Q: What surface does this minibinder cover on its target, a bacterial SRPBCC family protein?

The target sequence is: MDNRITKSIIIKADAEQAYQIWENFENFPMFMKNVKSVSTTSPTGHLSHWVITGPMGKDVEWTAEMTTREEGRRIGWNTKDREGDVTTSGQVTFTQLGHGDTEVTVTMNYDPSQAGFIGEKVAQIFTNPEKMVEEDLSNFKNYVEGRHDRTM

The 93-residue starting binder is: SSFVRAIYYILVPYFLYFGFQINEEIFNFEFVYDIYNEVLDEALKEDGSERVKEIVEEYRQKGKDVRDDKSLSDLEKMQLILVLFFEALKAMQ

Computed backbone of the complex, before any changes:
């Protein structure tokens, strides 16, 4: 019924700290190994241009749009194709649990059946997407928790 | 076309967040290569315009070049086919 990926991780950081690191998409190359760069492309920072490094130097690029910004709590996004149509959507939430901890939850739409049987065959090529989201959250956790307290 | 857009929707979250990691349960390059060519065939069936024909012919040849490149491992060939996959779908939109 609902073709969503939902994964959570507990990070030893305040929700506001984790939120601010995630909100600055230019941080993503620091913890997502295949992201080469992210640049903000609008005055408000709600559009970002993403470059992914693939094998043999073959870069893949697209634009993401931040559609929801609830300071310290939630970021929502869409990815747009060349015609401006929304291709995927997702959100991340930051729930303060107790002193020094936050639960970070990613929810993403992922429905290969939209392209019929061929779409389901295409999806078989990829690694388990839930495991991939878990790995990205673990990398984010390590990045946030590994930061030293410094004036930035 | 709607088919091309739907296949593109499968790929975007994978590339946005996960990179080109391939399911280790995939049997071989031929499985990935066959799917790639099936998608090209279906895209051409849905949109037979000269623009799509040219894109499909270009990417069919690029796929053959990857298939035939003896310097590449099967994993590397599969990864490159996925890059071509994404590029072809973007071009056809």
């Amino acid at each position: 019924m609902d073709n969503r990926i939902t994964k959570s991780i507990i990070i030893k950081a305040d929700a506001e700290q984790a939120y601010q690191i995630w909100e600055n998409f230019e941080n993503f190359p620091m913890f997502m190994k295949n992201v080469k760069s992210v640049s903000t492309t609008s005055p408000t920072g709600h559009l970002s241009h993403w470059v992914i490094t693939g094998p043999m130097g073959k870069d893949v690029e697209w634009t993401a749009e931040m559609t929801t910004r609830e300071e310290g709590r939630r970021i929502g996004w869409n990815t747009k194709d060349r015609e401006g149509d929304v291709t995927t959507s997702g959100q991340v939430t930051f729930t303060q649990l107790g002193h020094g901890d936050t639960e970070v939850t990613v929810t993403m739409n992922y429905d290969p059946s939209q392209a019929g049987f061929i779409g389901e065959k295409v999806a078989q090529i990829f690694t388990n997407p839930e495991k991939m989201v878990e790995e990205d959250l673990s990398n984010f956790k390590n990045y946030v928790e590994g930061r030293h307290d410094r004036t930035m | 076309s709607s088919f091309v857009r739907a296949i593109y929707y499968i790929l975007v979250p994978y590339f946005l967040y996960f990179g080109f990691q391939i399911n280790e349960e995939i049997f071989n390059f031929e499985f990935v290569y066959d799917i790639y060519n099936e998608v090209l065939d279906e895209a051409l069936k849905e949109d037979g315009s000269e623009r799509v024909k040219e894109i499909v012919e270009e990417y069919r040849q690029k796929g053959k070049d990857v298939r035939d490149d003896k310097s590449l491992s099967d994993l590397e060939k599969m990864q490159l086919i996925l890059v071509l996959f994404f590029e072809a779908l973007k071009a056809m939109q």

A: The site spans helices, strands and loops, where aromatic and aliphatic side chains lie among charged ones. All structures and binding changes here are computed rather than measured, and reflect how a prediction rates each mutant's interface. The starting design is the first parent, and any mutant that improves on the parent replaces it.

Q: True or false: F85W weakens binding.

A: True, predicted binding weakens. Tryptophan enlarges an aromatic side chain in the binder's helix 4, but neither design has a reliable placement on the target, so contacts cannot explain the loss.

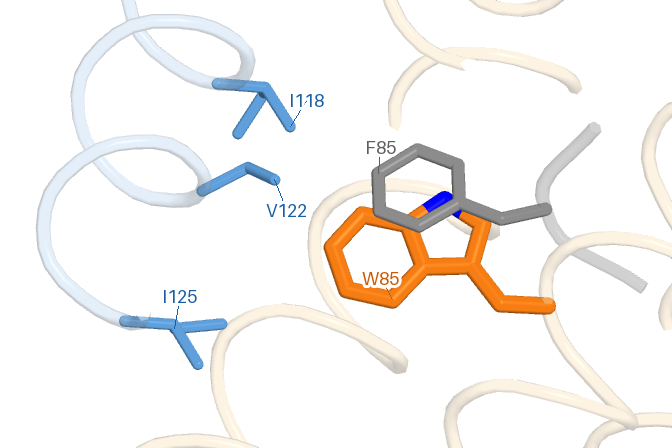
F85W is shown with target I118, V122 and I125, with the old side chain gray, the new one orange and target residues blue. These views use one predicted model apiece and draw its polar contacts as dashes; only those that persist from model to model count as bonds in the text.

Q: Tell me if E38M compromises binding.

A: Yes, modelled binding suffers. Helix 2 trades a negative charge for a flexible, nonpolar side chain. With both poses uncertain, the cause stays open.

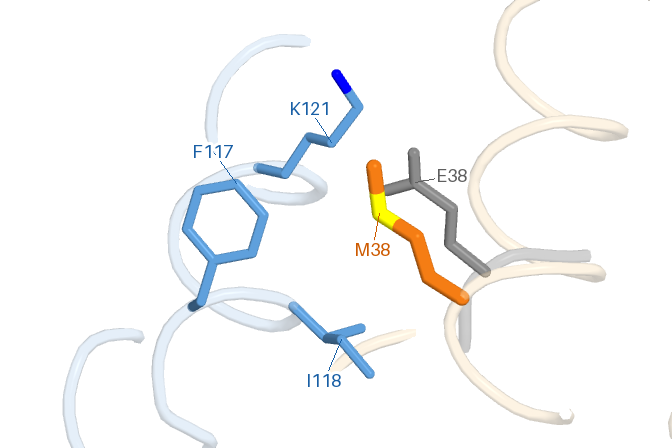
E38M is shown with target F117, I118 and K121.

Q: Does L82S make the association less stable?

A: Yes, it is predicted to be less stable. Serine removes hydrophobic bulk from helix 4, though there is no dependable pose to show what that costs.

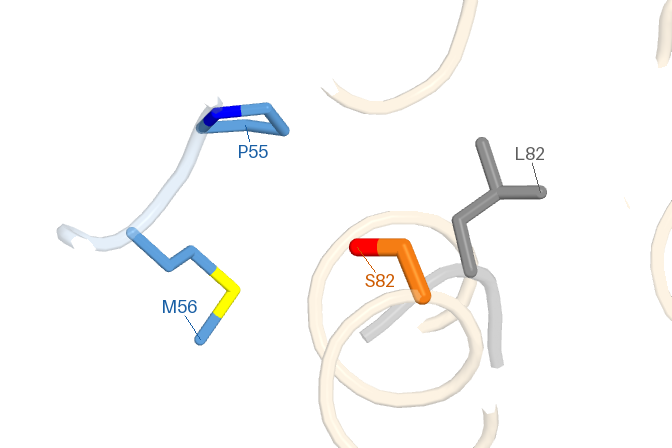
L82S is shown with target P55 and M56, the parent overlaid on the mutant's pose.

Q: Judge the L16Q mutant: does binding drop?

A: Yes, computed binding drops. A polar amide replaces a greasy side chain in helix 1, and the binder's placement remains unresolved.

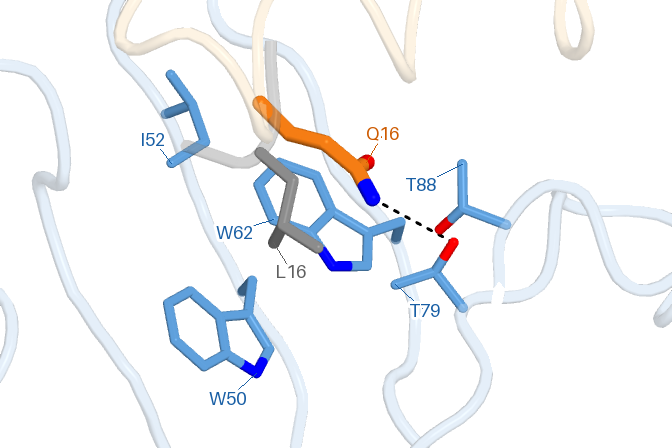
L16Q is shown with target W50, I52 and W62.

Q: True or false: F20I makes a weaker binder.

A: True, according to the prediction. This loop position stays hydrophobic but loses its flat ring, so shape or size may matter, although no trustworthy contacts confirm it.

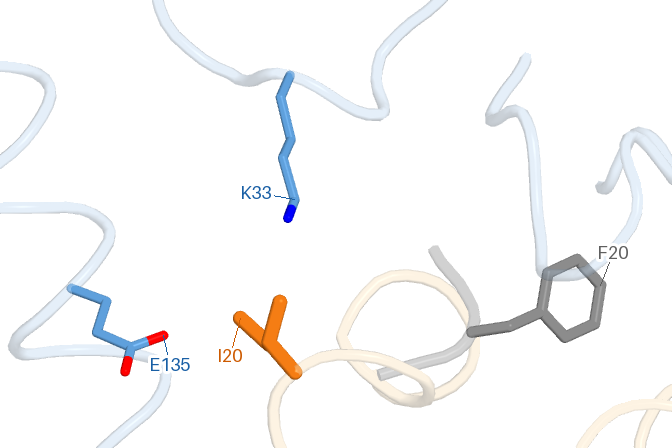
F20I is shown with target K33 and E135, the parent overlaid on the mutant's pose.

Q: Tell me whether I26D harms binding.

A: It does in the model. A nonpolar loop residue becomes a charged one, which is costly to bury, but the pose is too uncertain to say whether it is buried.

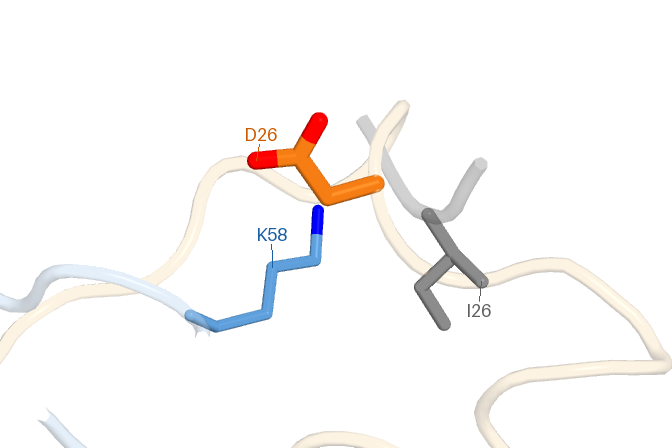
I26D is shown with target K58, the parent overlaid on the mutant's pose.

Q: Does F18D destabilize the association?

A: Yes, predicted stability falls. A short acid replaces a ring in helix 1, again without a settled pose to interpret. The starting design remains the parent.

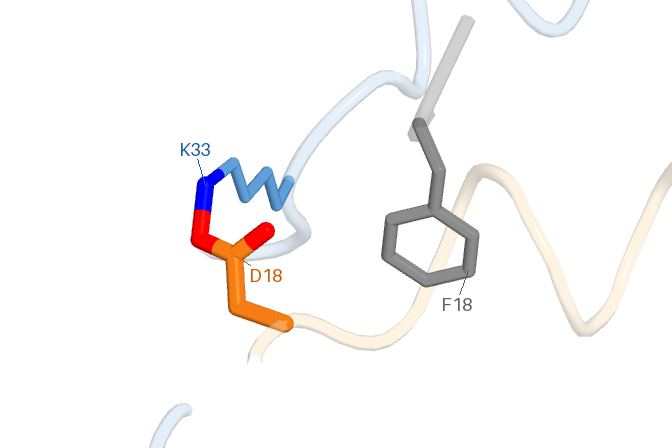
F18D is shown with target K33, the parent overlaid on the mutant's pose.

Q: Judge Y9N+Y17F: does binding drop?

A: No, predicted binding climbs, and the binder now takes a well-defined pose. In helix 1, N9 rests against target T87 and hydrogen-bonds to its backbone, while F17 packs against target W77 and M108. Losing the hydroxyl plausibly suits those nonpolar neighbors, but the mutations arrive together, so neither earns sole credit. Both carry forward.

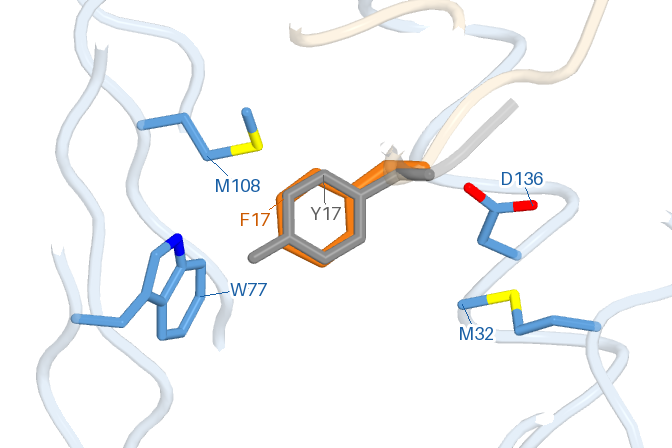
Y17F is shown with target M32, W77, M108 and D136.

Q: True or false: Y14H weakens this new parent.

A: False, it is predicted to bind more strongly. In helix 1, Y14 lies against target F126 and M132 and hydrogen-bonds to the backbone of T127. H14 keeps F126 and exchanges the others for packing and a hydrogen bond with target Y110. Binder F17 also gains target M32. The smaller polar ring may fit better between the target's aromatics, and it is kept.

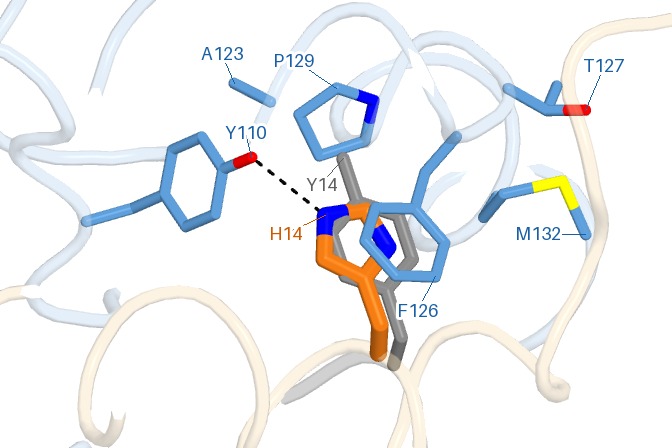
Y14H is shown with target Y110, F126, T127 and M132.

Q: Tell me if L82K compromises binding.

A: Yes, severely in the prediction. The parent's L82, in helix 4, presses against target F126, whereas the mutant loses any reliable pose. Since serine also fares worse here, the position probably needs a hydrophobic side chain. Leucine stays.

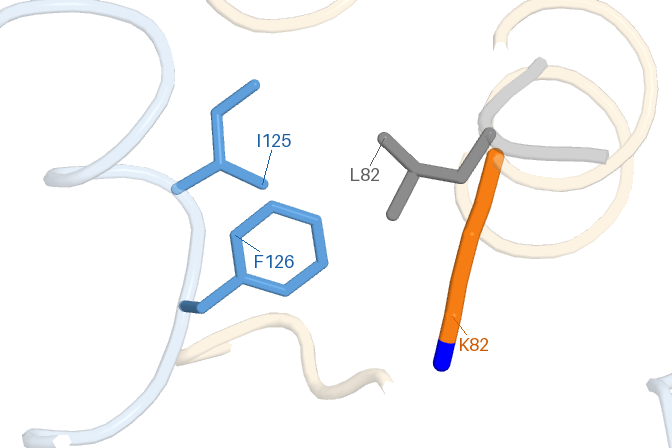
L82K is shown with target I125 and F126, the mutant overlaid on the parent's pose.

Q: Does F27V make the association less stable?

A: No, the modelled association becomes more stable. F27, in a binder loop, has no consistent target partner, but V27 meets target I125. Binder H14 also gains target P129, and binder F31 gains target Q124. The compact side chain may let this region settle closer, and the mutant becomes the parent.

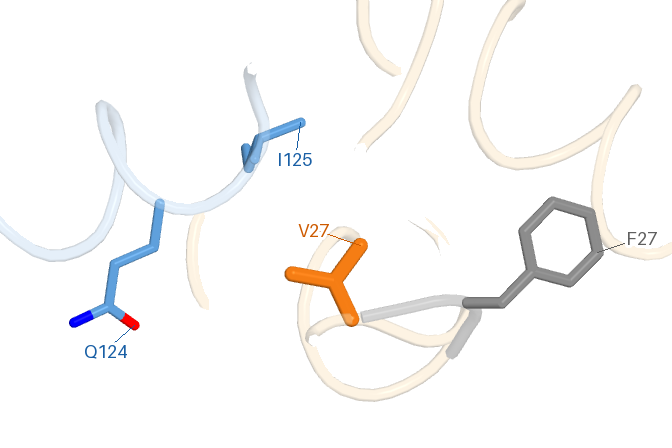
F27V is shown with target Q124 and I125, the parent overlaid on the mutant's pose.

Q: Judge Q93L: does binding fall?

A: No, computed binding holds about steady. The binder's last residue still touches target D81 but loses its backbone hydrogen bond to target R82, while binder R5 gains a salt bridge to D81. These changes may offset each other, and the parent keeps glutamine.

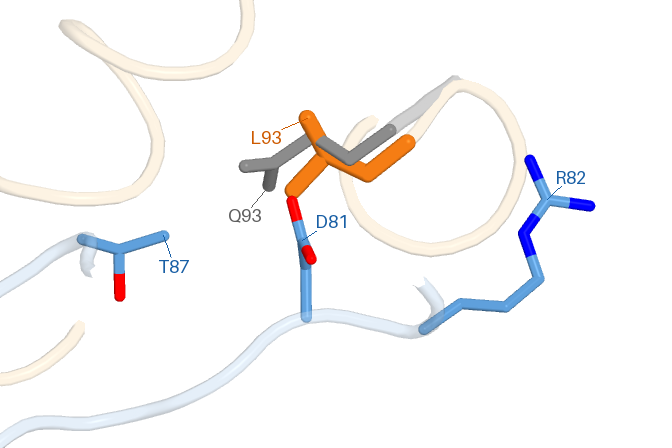
Q93L is shown with target D81, R82 and T87.

Q: True or false: F86Y weakens binding.

A: False, predicted binding barely shifts. In helix 4, F86 contacts target V60, E61 and W62, while Y86 keeps only V60. Binder V12 and F15 lose target W62, and binder F3 loses target A115. In possible compensation, binder I7 reaches target I118, and binder R5 bonds with target D81 and the backbone of target V86. Tyrosine is tolerated but not adopted.

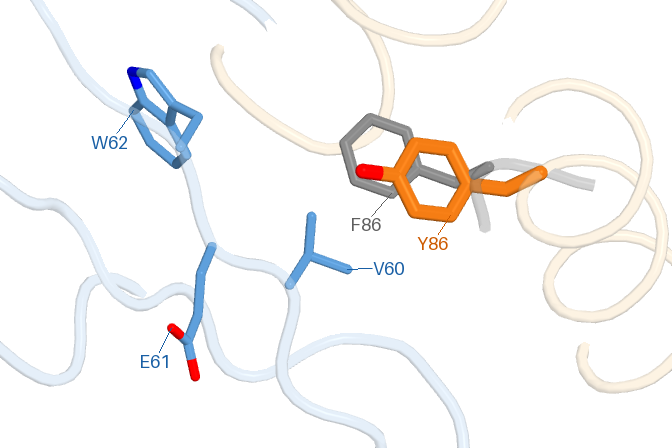
F86Y is shown with target V60, E61 and W62.

Q: Tell me if F18G compromises binding.

A: It doesn't; it strengthens predicted binding. F18, late in helix 1, leans on target T127, N128 and M132, whereas glycine only grazes N34 and M132. However, binder F17 gains a backbone hydrogen bond to target K33, and binder Q21 reaches M132, even as binder F15 and L72 lose target V60 and M56, respectively. Glycine may give its neighbors room or backbone freedom without the charge that aspartate brings to the earlier parent. F18G carries forward.

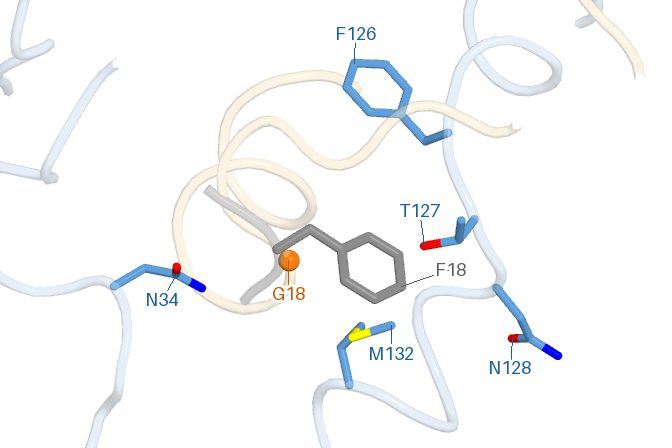
F18G is shown with target N34, T127, N128 and M132.

Q: Does Q21K make the complex less stable?

A: No, expected stability is about the same. This loop residue shifts from target M132 to T127, and binder P13 loses target M108. Either long, polar side chain seems acceptable, and the parent is unchanged.

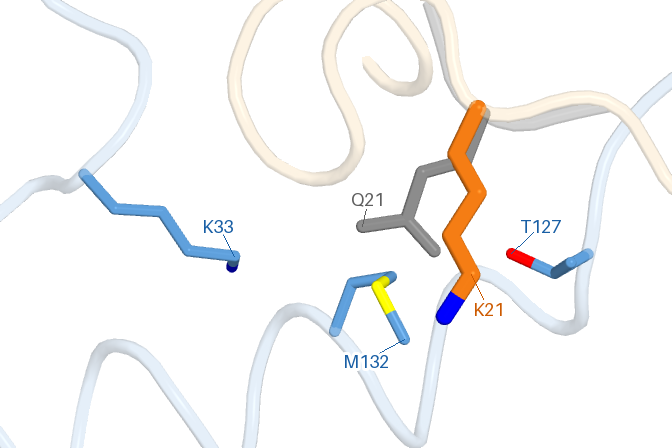
Q21K is shown with target K33, T127 and M132.

Q: Judge F86L: does binding drop?

A: Yes, predicted binding drops sharply. Leucine keeps target V60 but loses W62. Binder F15 also loses target F126, and binder L16 loses target M32 and W50. New contacts from binder R5, I7 and Y8 to target D85, I118 and W62, respectively, do not make up for this. Tyrosine also loses W62 yet is tolerated, so an aromatic ring may matter more for supporting the surrounding interface than for that contact alone. F86 stays.

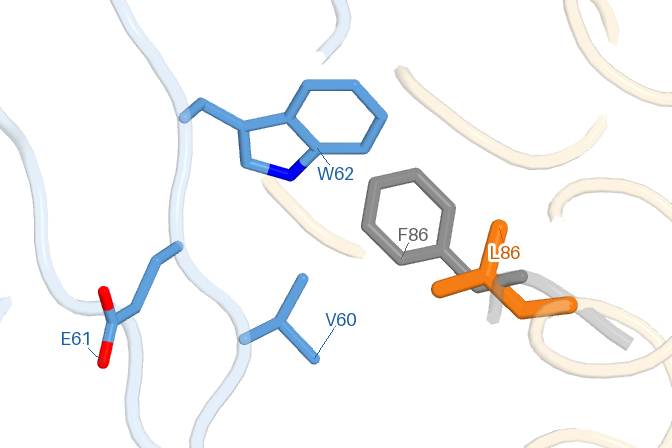
F86L is shown with target V60, E61 and W62.

Q: True or false: F20Q makes a weaker binder.

A: True, modelled binding weakens. From its loop, F20 covers target G54, P55 and V60, while glutamine touches P55 and F126. Binder F15 trades target F126 for V60 and a backbone hydrogen bond to N34, binder I10 gains target Y110, and binder F17 loses its bond to target K33. Together with F20I, this suggests that a broad, flat ring suits the glycine–proline surface. The mutation is dropped.

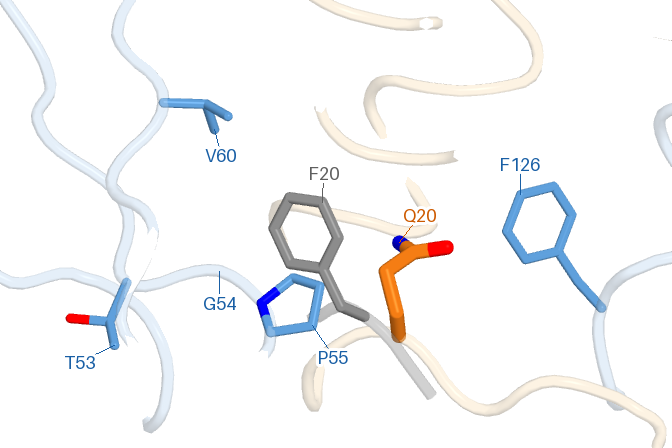
F20Q is shown with target G54, P55, V60 and F126.

Q: Which design comes out best overall?

A: The one carrying Y9N+Y14H+Y17F+F18G+F27V. It has a confidently modelled interface and is predicted to bind far better than the start.

Its sequence is: SSFVRAIYNILVPHFLFGGFQINEEIVNFEFVYDIYNEVLDEALKEDGSERVKEIVEEYRQKGKDVRDDKSLSDLEKMQLILVLFFEALKAMQ

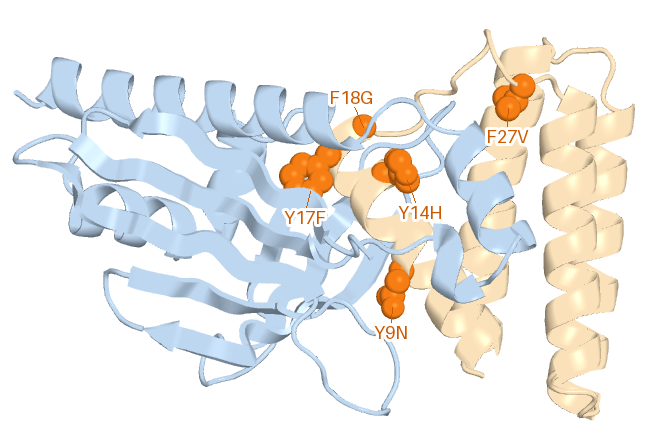
The whole final complex shows the target in pale blue and the binder in pale orange, with side chains that differ from the start as orange spheres.

Q: What does this target want from a binder?

A: The predictions favor broad hydrophobic packing with a few well-placed polar groups. In binder helix 1, that means L16 against target M32, W50 and W62, F17 among target M32, M108 and M132, and a small polar ring, H14, bonded to target Y110. Further along the binder, they favor glycine at 18, an aromatic ring at 20 over target P55, and compact valine at 27 beside target I125.

In helix 2, binder E38 forms a salt bridge with target K121, which may be why methionine fares worse. In helix 4, the predictions favor leucine at 82 against target I125 and F126, phenylalanine over tryptophan at 85 against target V122, and an aromatic at 86 beside target V60. Binder positions 21 and 93 tolerate the substitutions tried.

The predictions argue against the polar or charged replacements tried at binder positions 16, 18, 20, 26 and 82, and most strongly against lysine at 82 and leucine at 86.